User: The target is a cupin fold metalloprotein of the WbuC family, from Gammaproteobacteria.

Target sequence: MRPHRHPHTFELLLPLRGRFVVLNFDDRGTVTHRAILGETCTVLEMAAGTWHAVLSLDTGGIIFEVKHGGYQPVAADDYAHWAPAEGEPGTTELMAWYAQAQVGDSTFCRLRR

Starting minibinder: GLTAELIPFSKKNQDNPKRITRETDLDDETGEAIVEFGYRFEDLEDGLLDASIKLFKKSENRVSAKIIEQKIISN

All structures and effects here come from computation, with nothing measured by experiment. What does the binder change F41Y do?

Reply: It comes out far behind the starting design in the prediction. The binder's loop residue Phe41 rests against the target's Arg17 and Ile62, but with Tyr41 the binder finds no reliable placement. The added hydroxyl may lack room or a hydrogen-bond partner there. The starting sequence remains the working design.

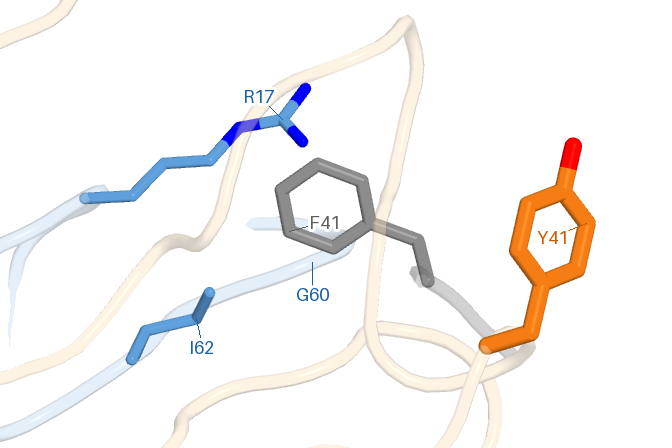
F41Y is overlaid on the earlier pose near the target's Arg17, Gly60 and Ile62, with the old side chain gray, the new one orange and target residues blue. Throughout, dashed lines are the polar contacts of just the one model drawn; the text goes by what most predictions agree on, which may be fewer bonds.

User: And F41L?

Reply: This design underperforms badly in silico, again without a dependable binding position. Leucine is hydrophobic but lacks the broad, flat ring that meets the target's Arg17 and Ile62. Taken with tyrosine, this suggests that the site cares about shape as well as hydrophobicity. Phe41 stays.

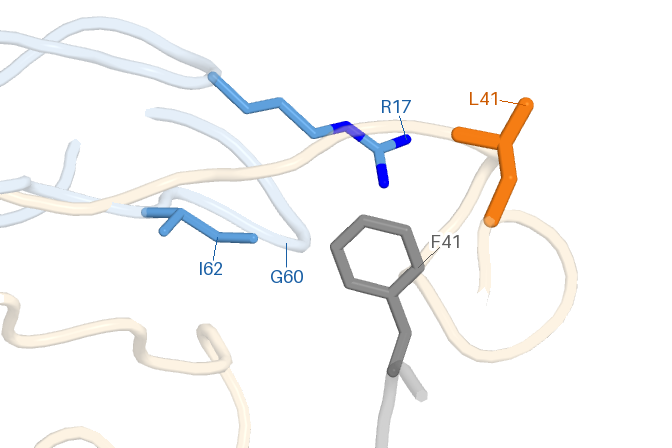
F41L is overlaid on the earlier pose by the target's Arg17, Gly60 and Ile62.

User: What about L6Q?

Reply: The prediction puts it far behind, so it is dropped. Leu6, in the binder's first strand, touches the target's Leu16 and Ile62, while the glutamine design has no settled docking position. A polar amide is probably costly to bury between those nonpolar side chains.

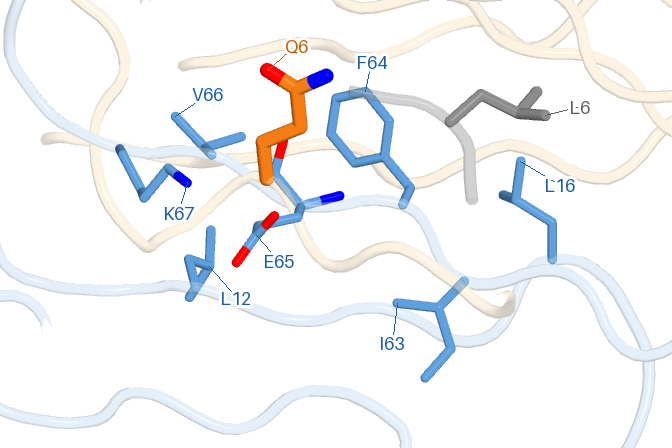
L6Q is superimposed on the earlier pose near the target's Leu16, Ile63 and Phe64.

User: How do F9Y, N16L and L44F fare together?

Reply: They underperform heavily in silico and are set aside. The binder's Phe9 nestles among the target's Met1, Phe20, Val54, Ser56 and Ile63, with a backbone hydrogen bond to Gly61. In the binder's loops, Asn16 touches the target's Glu86, and Leu44 grazes Arg17 and Thr59. No trustworthy complex emerges afterward. A hydroxyl may suit the largely nonpolar pocket around Phe9 poorly, but any of the changes could be responsible.

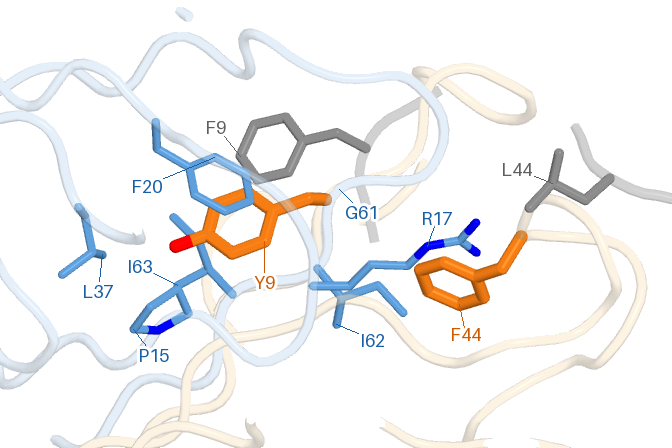
F9Y and L44F are overlaid on the earlier pose near the target's Arg17, Phe20 and Ile63.

User: What happens with A65K?

Reply: It comes out behind in the prediction. In the binder's fifth strand, lysine touches the target's Leu14 just as alanine does. Elsewhere the design gains contacts with the target's Gly70, Thr59 and Met95, but loses hydrophobic ones with Val54, Phe64 and Ile62. A long, charged side chain may disturb the nonpolar fit, so Ala65 is retained.

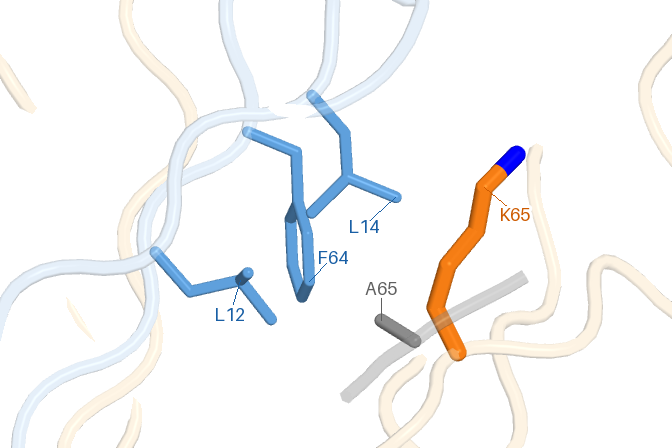
A65K is shown beside the target's Leu12, Leu14 and Phe64.

User: And A4I?

Reply: It underperforms by a wide margin in silico. The binder's Ala4 sits against the target's Phe64. Isoleucine keeps that contact and reaches Val66, while the binder's Tyr39 loses touch with the target's Ile62. These differences hardly explain so large a drop, though a branched side chain could crowd the paired strands. Ala4 stays.

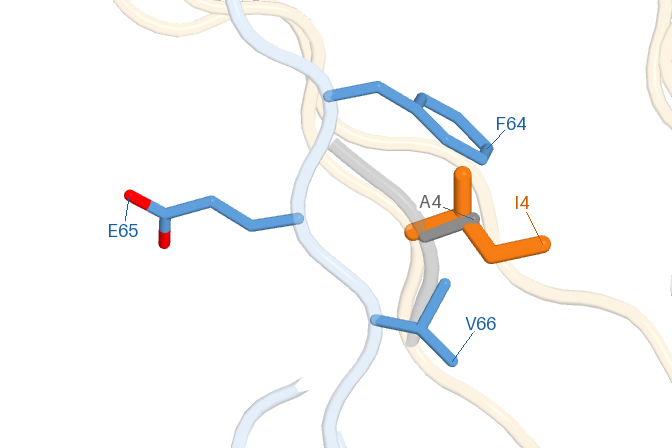
A4I is shown against the target's Phe64, Glu65 and Val66.

User: What do R19E, L26F and F37Y do as a set?

Reply: The set lands far behind in the prediction and is discarded. The binder's Arg19 forms a salt bridge with the target's Glu65 while lying near Lys67, Phe37 leans on the target's Phe64, and Leu26 makes no lasting contact. The new design cannot be placed with confidence. Glu19 could repel Glu65, and Tyr37 could bring a hydroxyl into a hydrophobic patch, but these effects cannot be separated.

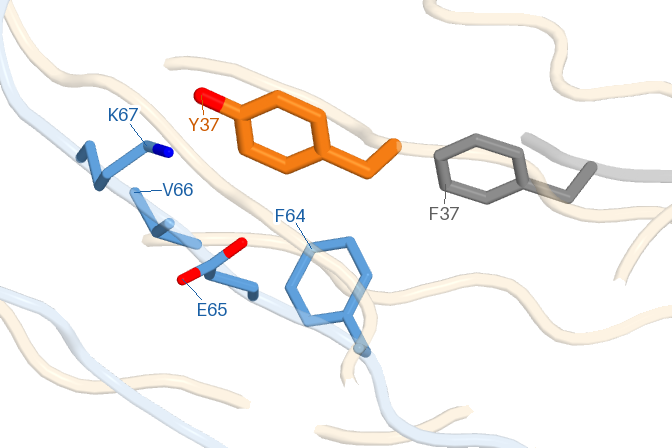
F37Y is superimposed on the earlier pose along the target's Phe64 to Lys67.

User: How about T3S, I7Y and Q70R?

Reply: They come out about level in the prediction. The binder's Ser3 keeps the backbone pairing with the target's Lys67 and Gly69 and touches Gly70, but lacks threonine's additional hydrogen bonds to Gly69 and Tyr71. Tyr7 keeps the backbone bond to the target's Ile63 and the contact with Glu65, though it stops packing against Ile63. Arg70, like glutamine, touches the target's Leu16 and bonds to its backbone.

The binder's Arg19 also moves from the target's Glu65 and Lys67 to Tyr71. The preserved backbone pairing may explain the tolerance. The working design is unchanged.

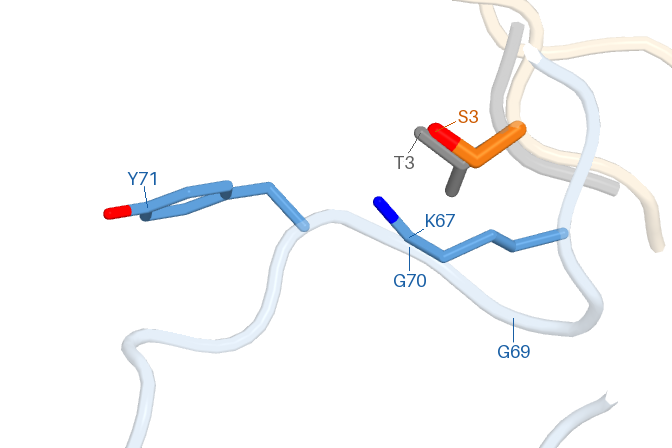
T3S is shown beside the target's Lys67, Gly69, Gly70 and Tyr71.

User: What about N16S, F41L and L44M?

Reply: This design underperforms severely in silico and is dropped. The original loop residues reach the target's Glu86, Arg17, Ile62 and, faintly, Thr59, whereas their replacements yield no convincing complex. F41L does the same alone, so it could account for the result, and the other changes do not rescue it.

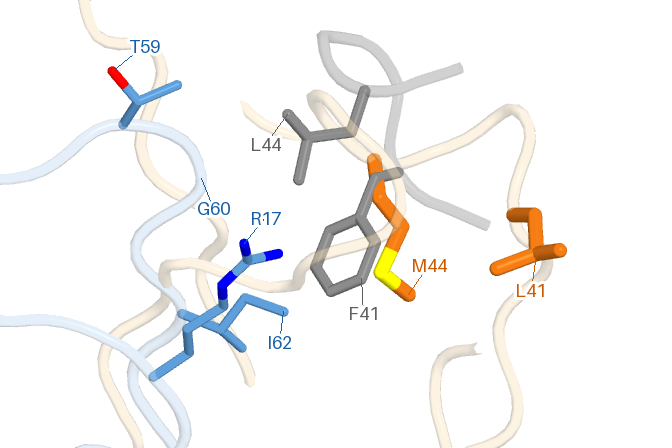
F41L and L44M are overlaid on the earlier pose near the target's Arg17, Thr59 and Ile62.

User: What does I72V do?

Reply: It roughly ties in the prediction. Ile72, in the binder's fifth strand, lies against the target's Arg17, which the shorter valine only brushes. Elsewhere the binder's Lys58 gains a salt bridge with the target's Glu45 and its Val63 meets Val66, while its Phe9 loses Val54. Close packing at position 72 seems dispensable, but Ile72 is kept.

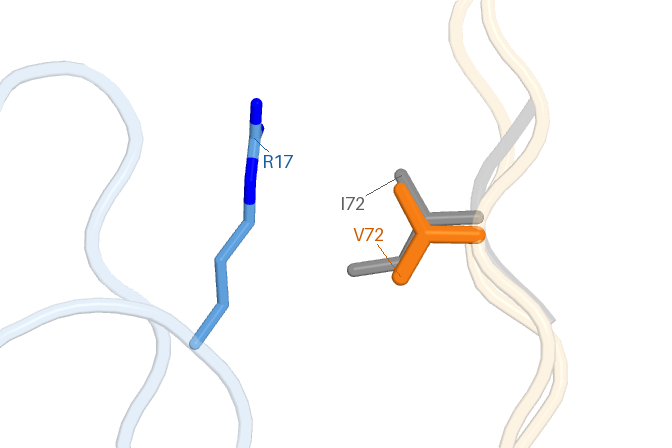
I72V is shown next to the target's Arg17.

User: And I72E?

Reply: It falls far behind in the prediction, so Ile72 stays. Glutamate might be expected to pair with the target's Arg17, yet no reliable binding arrangement appears. Since valine is tolerated, the position may need a nonpolar, strand-favoring residue, possibly for the binder's own fold.

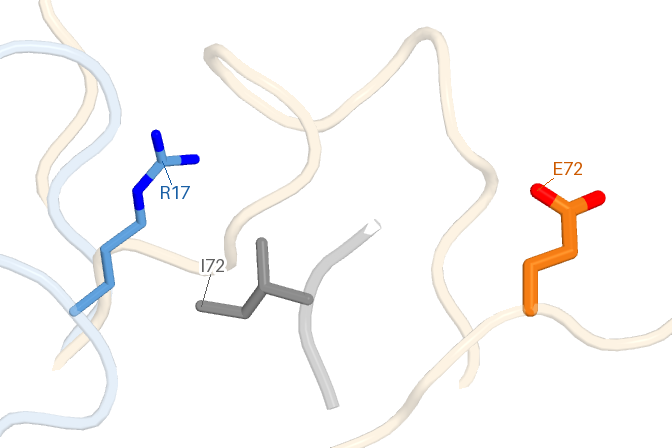
I72E is superimposed on the earlier pose beside the target's Arg17.

User: How do F9L, E23Y and F41H fare?

Reply: Together they underperform drastically in silico and are not adopted. They replace the binder's ring in the target's Phe20 pocket, its hydrogen bond from Glu23 to the target's Tyr71 backbone, and its ring against Arg17 and Ile62. The resulting placement is too uncertain to read. Leucine may underfill the pocket and histidine may be too polar, but neither is tested alone.

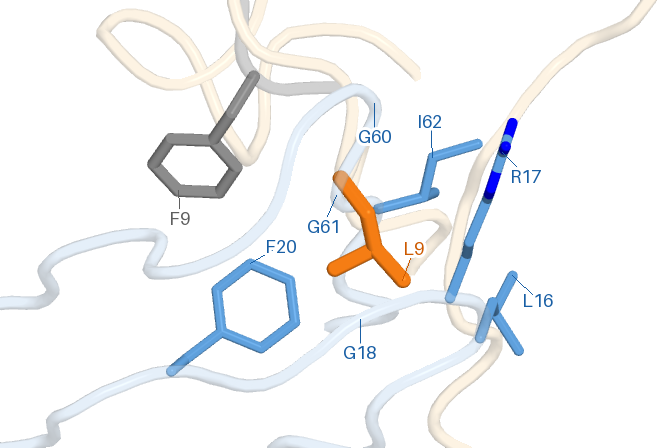
F9L is overlaid on the earlier pose near the target's Phe20, Gly61 and Ile62.

User: What about L2Y, D15S and L55V?

Reply: The prediction leaves this design far behind, with no well-defined complex. Originally the binder's Leu2 touches the target's Val66, Asp15 touches Glu86, and Leu55 touches Phe64. Valine might fall short of Phe64, but this design alone cannot identify the cause. None of the changes is kept.

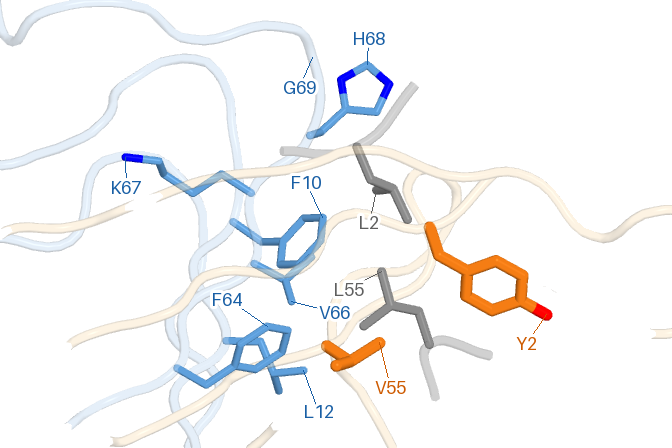
L2Y and L55V are superimposed on the earlier pose near the target's Phe10, Phe64 and Val66.

User: And L2F?

Reply: It outperforms the working design in silico. Near the start of the binder's first strand, leucine reaches only the target's Val66, while phenylalanine also meets Phe10 and His68. The larger ring probably covers this partly aromatic surface better. The binder's Asn61 gains a hydrogen bond to the target's His68 and its Lys58 pairs with Glu45, although its Phe9 loses Val54. L2F joins the working design.

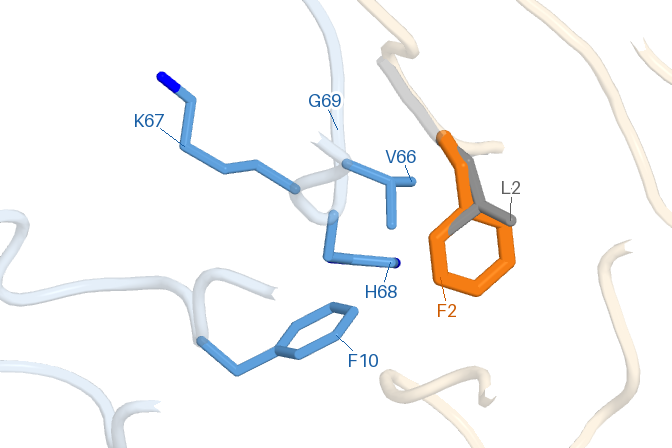
L2F is shown among the target's Phe10, Val66 and His68.

User: What does F2Y do from there?

Reply: The two come out about even in the prediction. Tyrosine keeps the contacts with the target's Phe10, Val66 and His68, and the binder's Glu5 picks up a salt bridge with the target's Lys67. Either ring appears to suit the site, which points to D15S, L55V or the combination as the trouble in the earlier Tyr2 design. Phe2 stays.

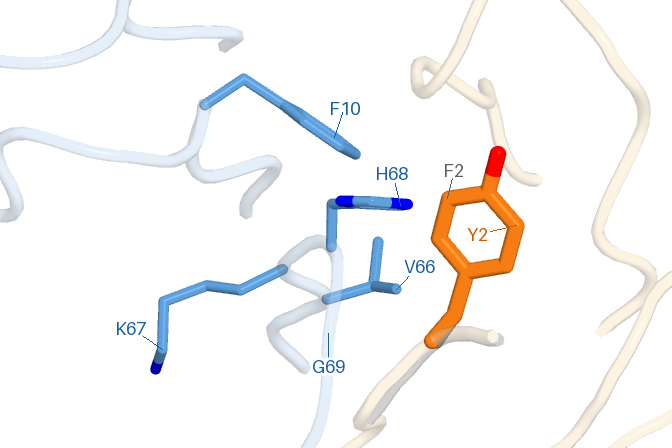
F2Y is shown beside the target's Phe10, Val66 and His68.

User: How about F9M, R19K and F41V?

Reply: They underperform sharply in silico and are left out. In the working design, the binder's Phe9 meets the target's Phe20, Ser56, Gly61 and Ile63, Arg19 pairs with Glu65, and Phe41 meets Arg17 and Ile62. The new design has no credible docked position. Lysine preserves the charge, so the lost rings are likelier causes, though that is an inference.

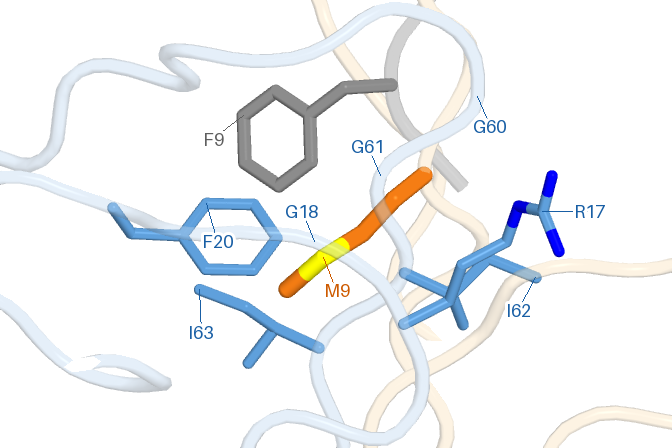
F9M is overlaid on the earlier pose near the target's Phe20, Gly61 and Ile63.

User: And N16K?

Reply: It makes little difference in the prediction. The binder's Asn16 has no persistent contact in the current working design, whereas lysine touches the target's Glu86 without forming a salt bridge. Contacts with the target's Lys67 and Tyr71 also appear elsewhere, to no clear benefit. This loop position seems peripheral, and Asn16 remains.

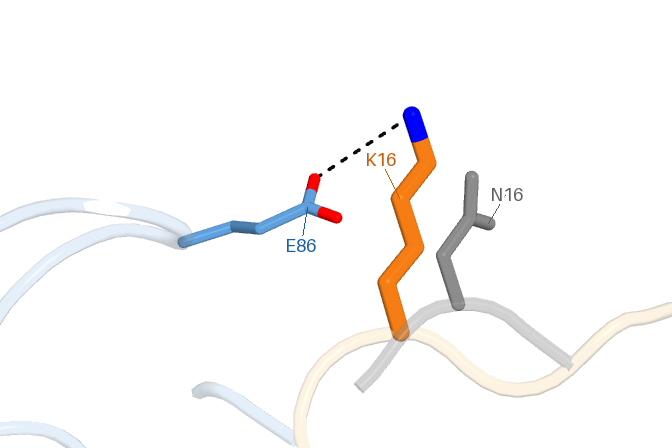
N16K is shown next to the target's Glu86.

User: What do I7N, F9Q and F37I do?

Reply: They come out far behind in the prediction and are discarded. The binder shifts, and none of the new residues holds a stable contact. Its backbone bonds from positions 7 and 9 to the target's Ile63 and Gly61 disappear, along with packing on Phe20, Ile62 and Phe64 and the salt bridge to Glu65. Polar replacements may unseat the first strand, although F37I could contribute too.

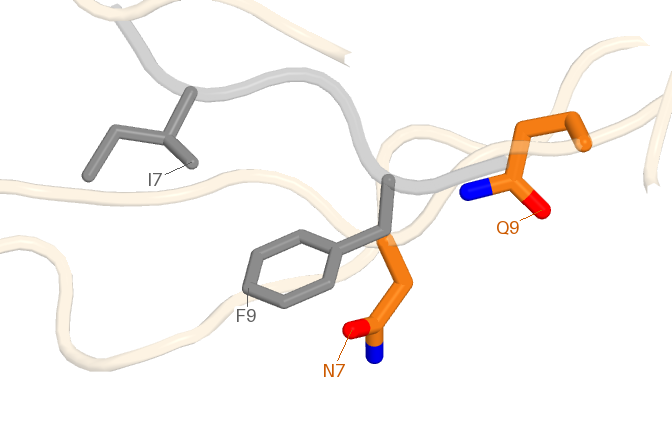
F9Q and I7N are shown with the old binder laid onto the new pose and no target residue near enough to draw.

User: What about E5T, G38S and L49F?

Reply: This design comes out ahead in the prediction. The binder's Thr5 keeps the backbone bond to the target's Glu65 while removing a negative charge beside it. Phe49, in the fourth strand, rests against the target's Leu16 and Ile62, which leucine only skims. Position 38 has no regular target contact before or after. The binder's Asp15 also gains the target's Met95, while its Val63 loses Phe10.

Reduced repulsion and fuller packing are both plausible reasons, but no single change can take the credit. All three enter the working design.

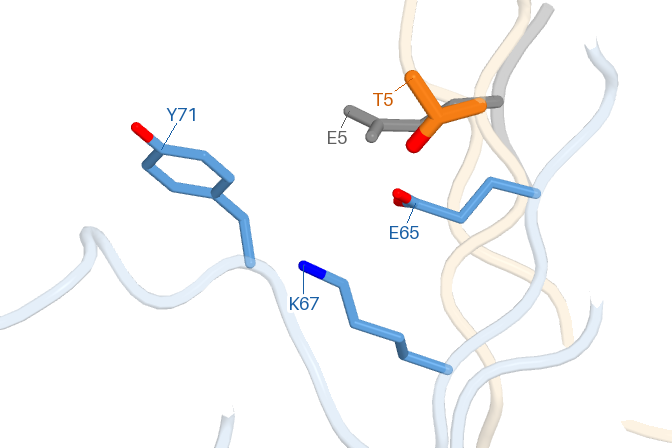
E5T is shown near the target's Glu65, Lys67 and Tyr71.

User: Which design is best overall?

Reply: The one carrying L2F, E5T, G38S and L49F, which outperforms the start in silico and has a confidently modelled interface.

Final sequence: GFTATLIPFSKKNQDNPKRITRETDLDDETGEAIVEFSYRFEDLEDGLFDASIKLFKKSENRVSAKIIEQKIISN

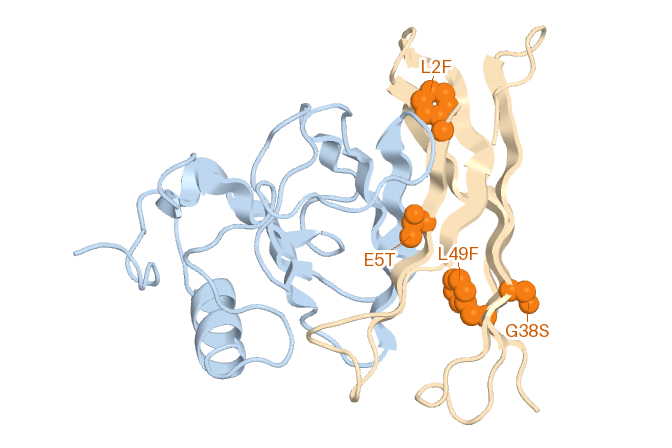
The final complex has the target in pale blue, the binder in pale orange and the side chains that differ from the start as orange spheres.

User: What does this target want from a binder?

Reply: The predictions favor a strand that pairs backbone to backbone with the target from Gly61 to Gly69, using binder positions 1, 3, 5, 7 and 9, supported by well-fitted hydrophobic side chains.

On the binder, they favor phenylalanine or tyrosine at 2 against the target's Phe10, Val66 and His68, small alanines at 4 and 65, leucine at 6, phenylalanine at 41 against Ile62, and isoleucine or valine at 72. Phe9 in the target's Phe20 pocket, and Phe37 and Leu55 on Phe64, also look worth keeping, though they change only in groups. Neutral Thr5 and aromatic Phe49 are likewise supported only as part of a set.

The predictions disfavor extra bulk at 4, glutamine at 6, lysine at 65, glutamate at 72, and even the modest swaps to tyrosine or leucine at 41. A nearby opposite charge on the target is not reason enough to give up a nonpolar side chain.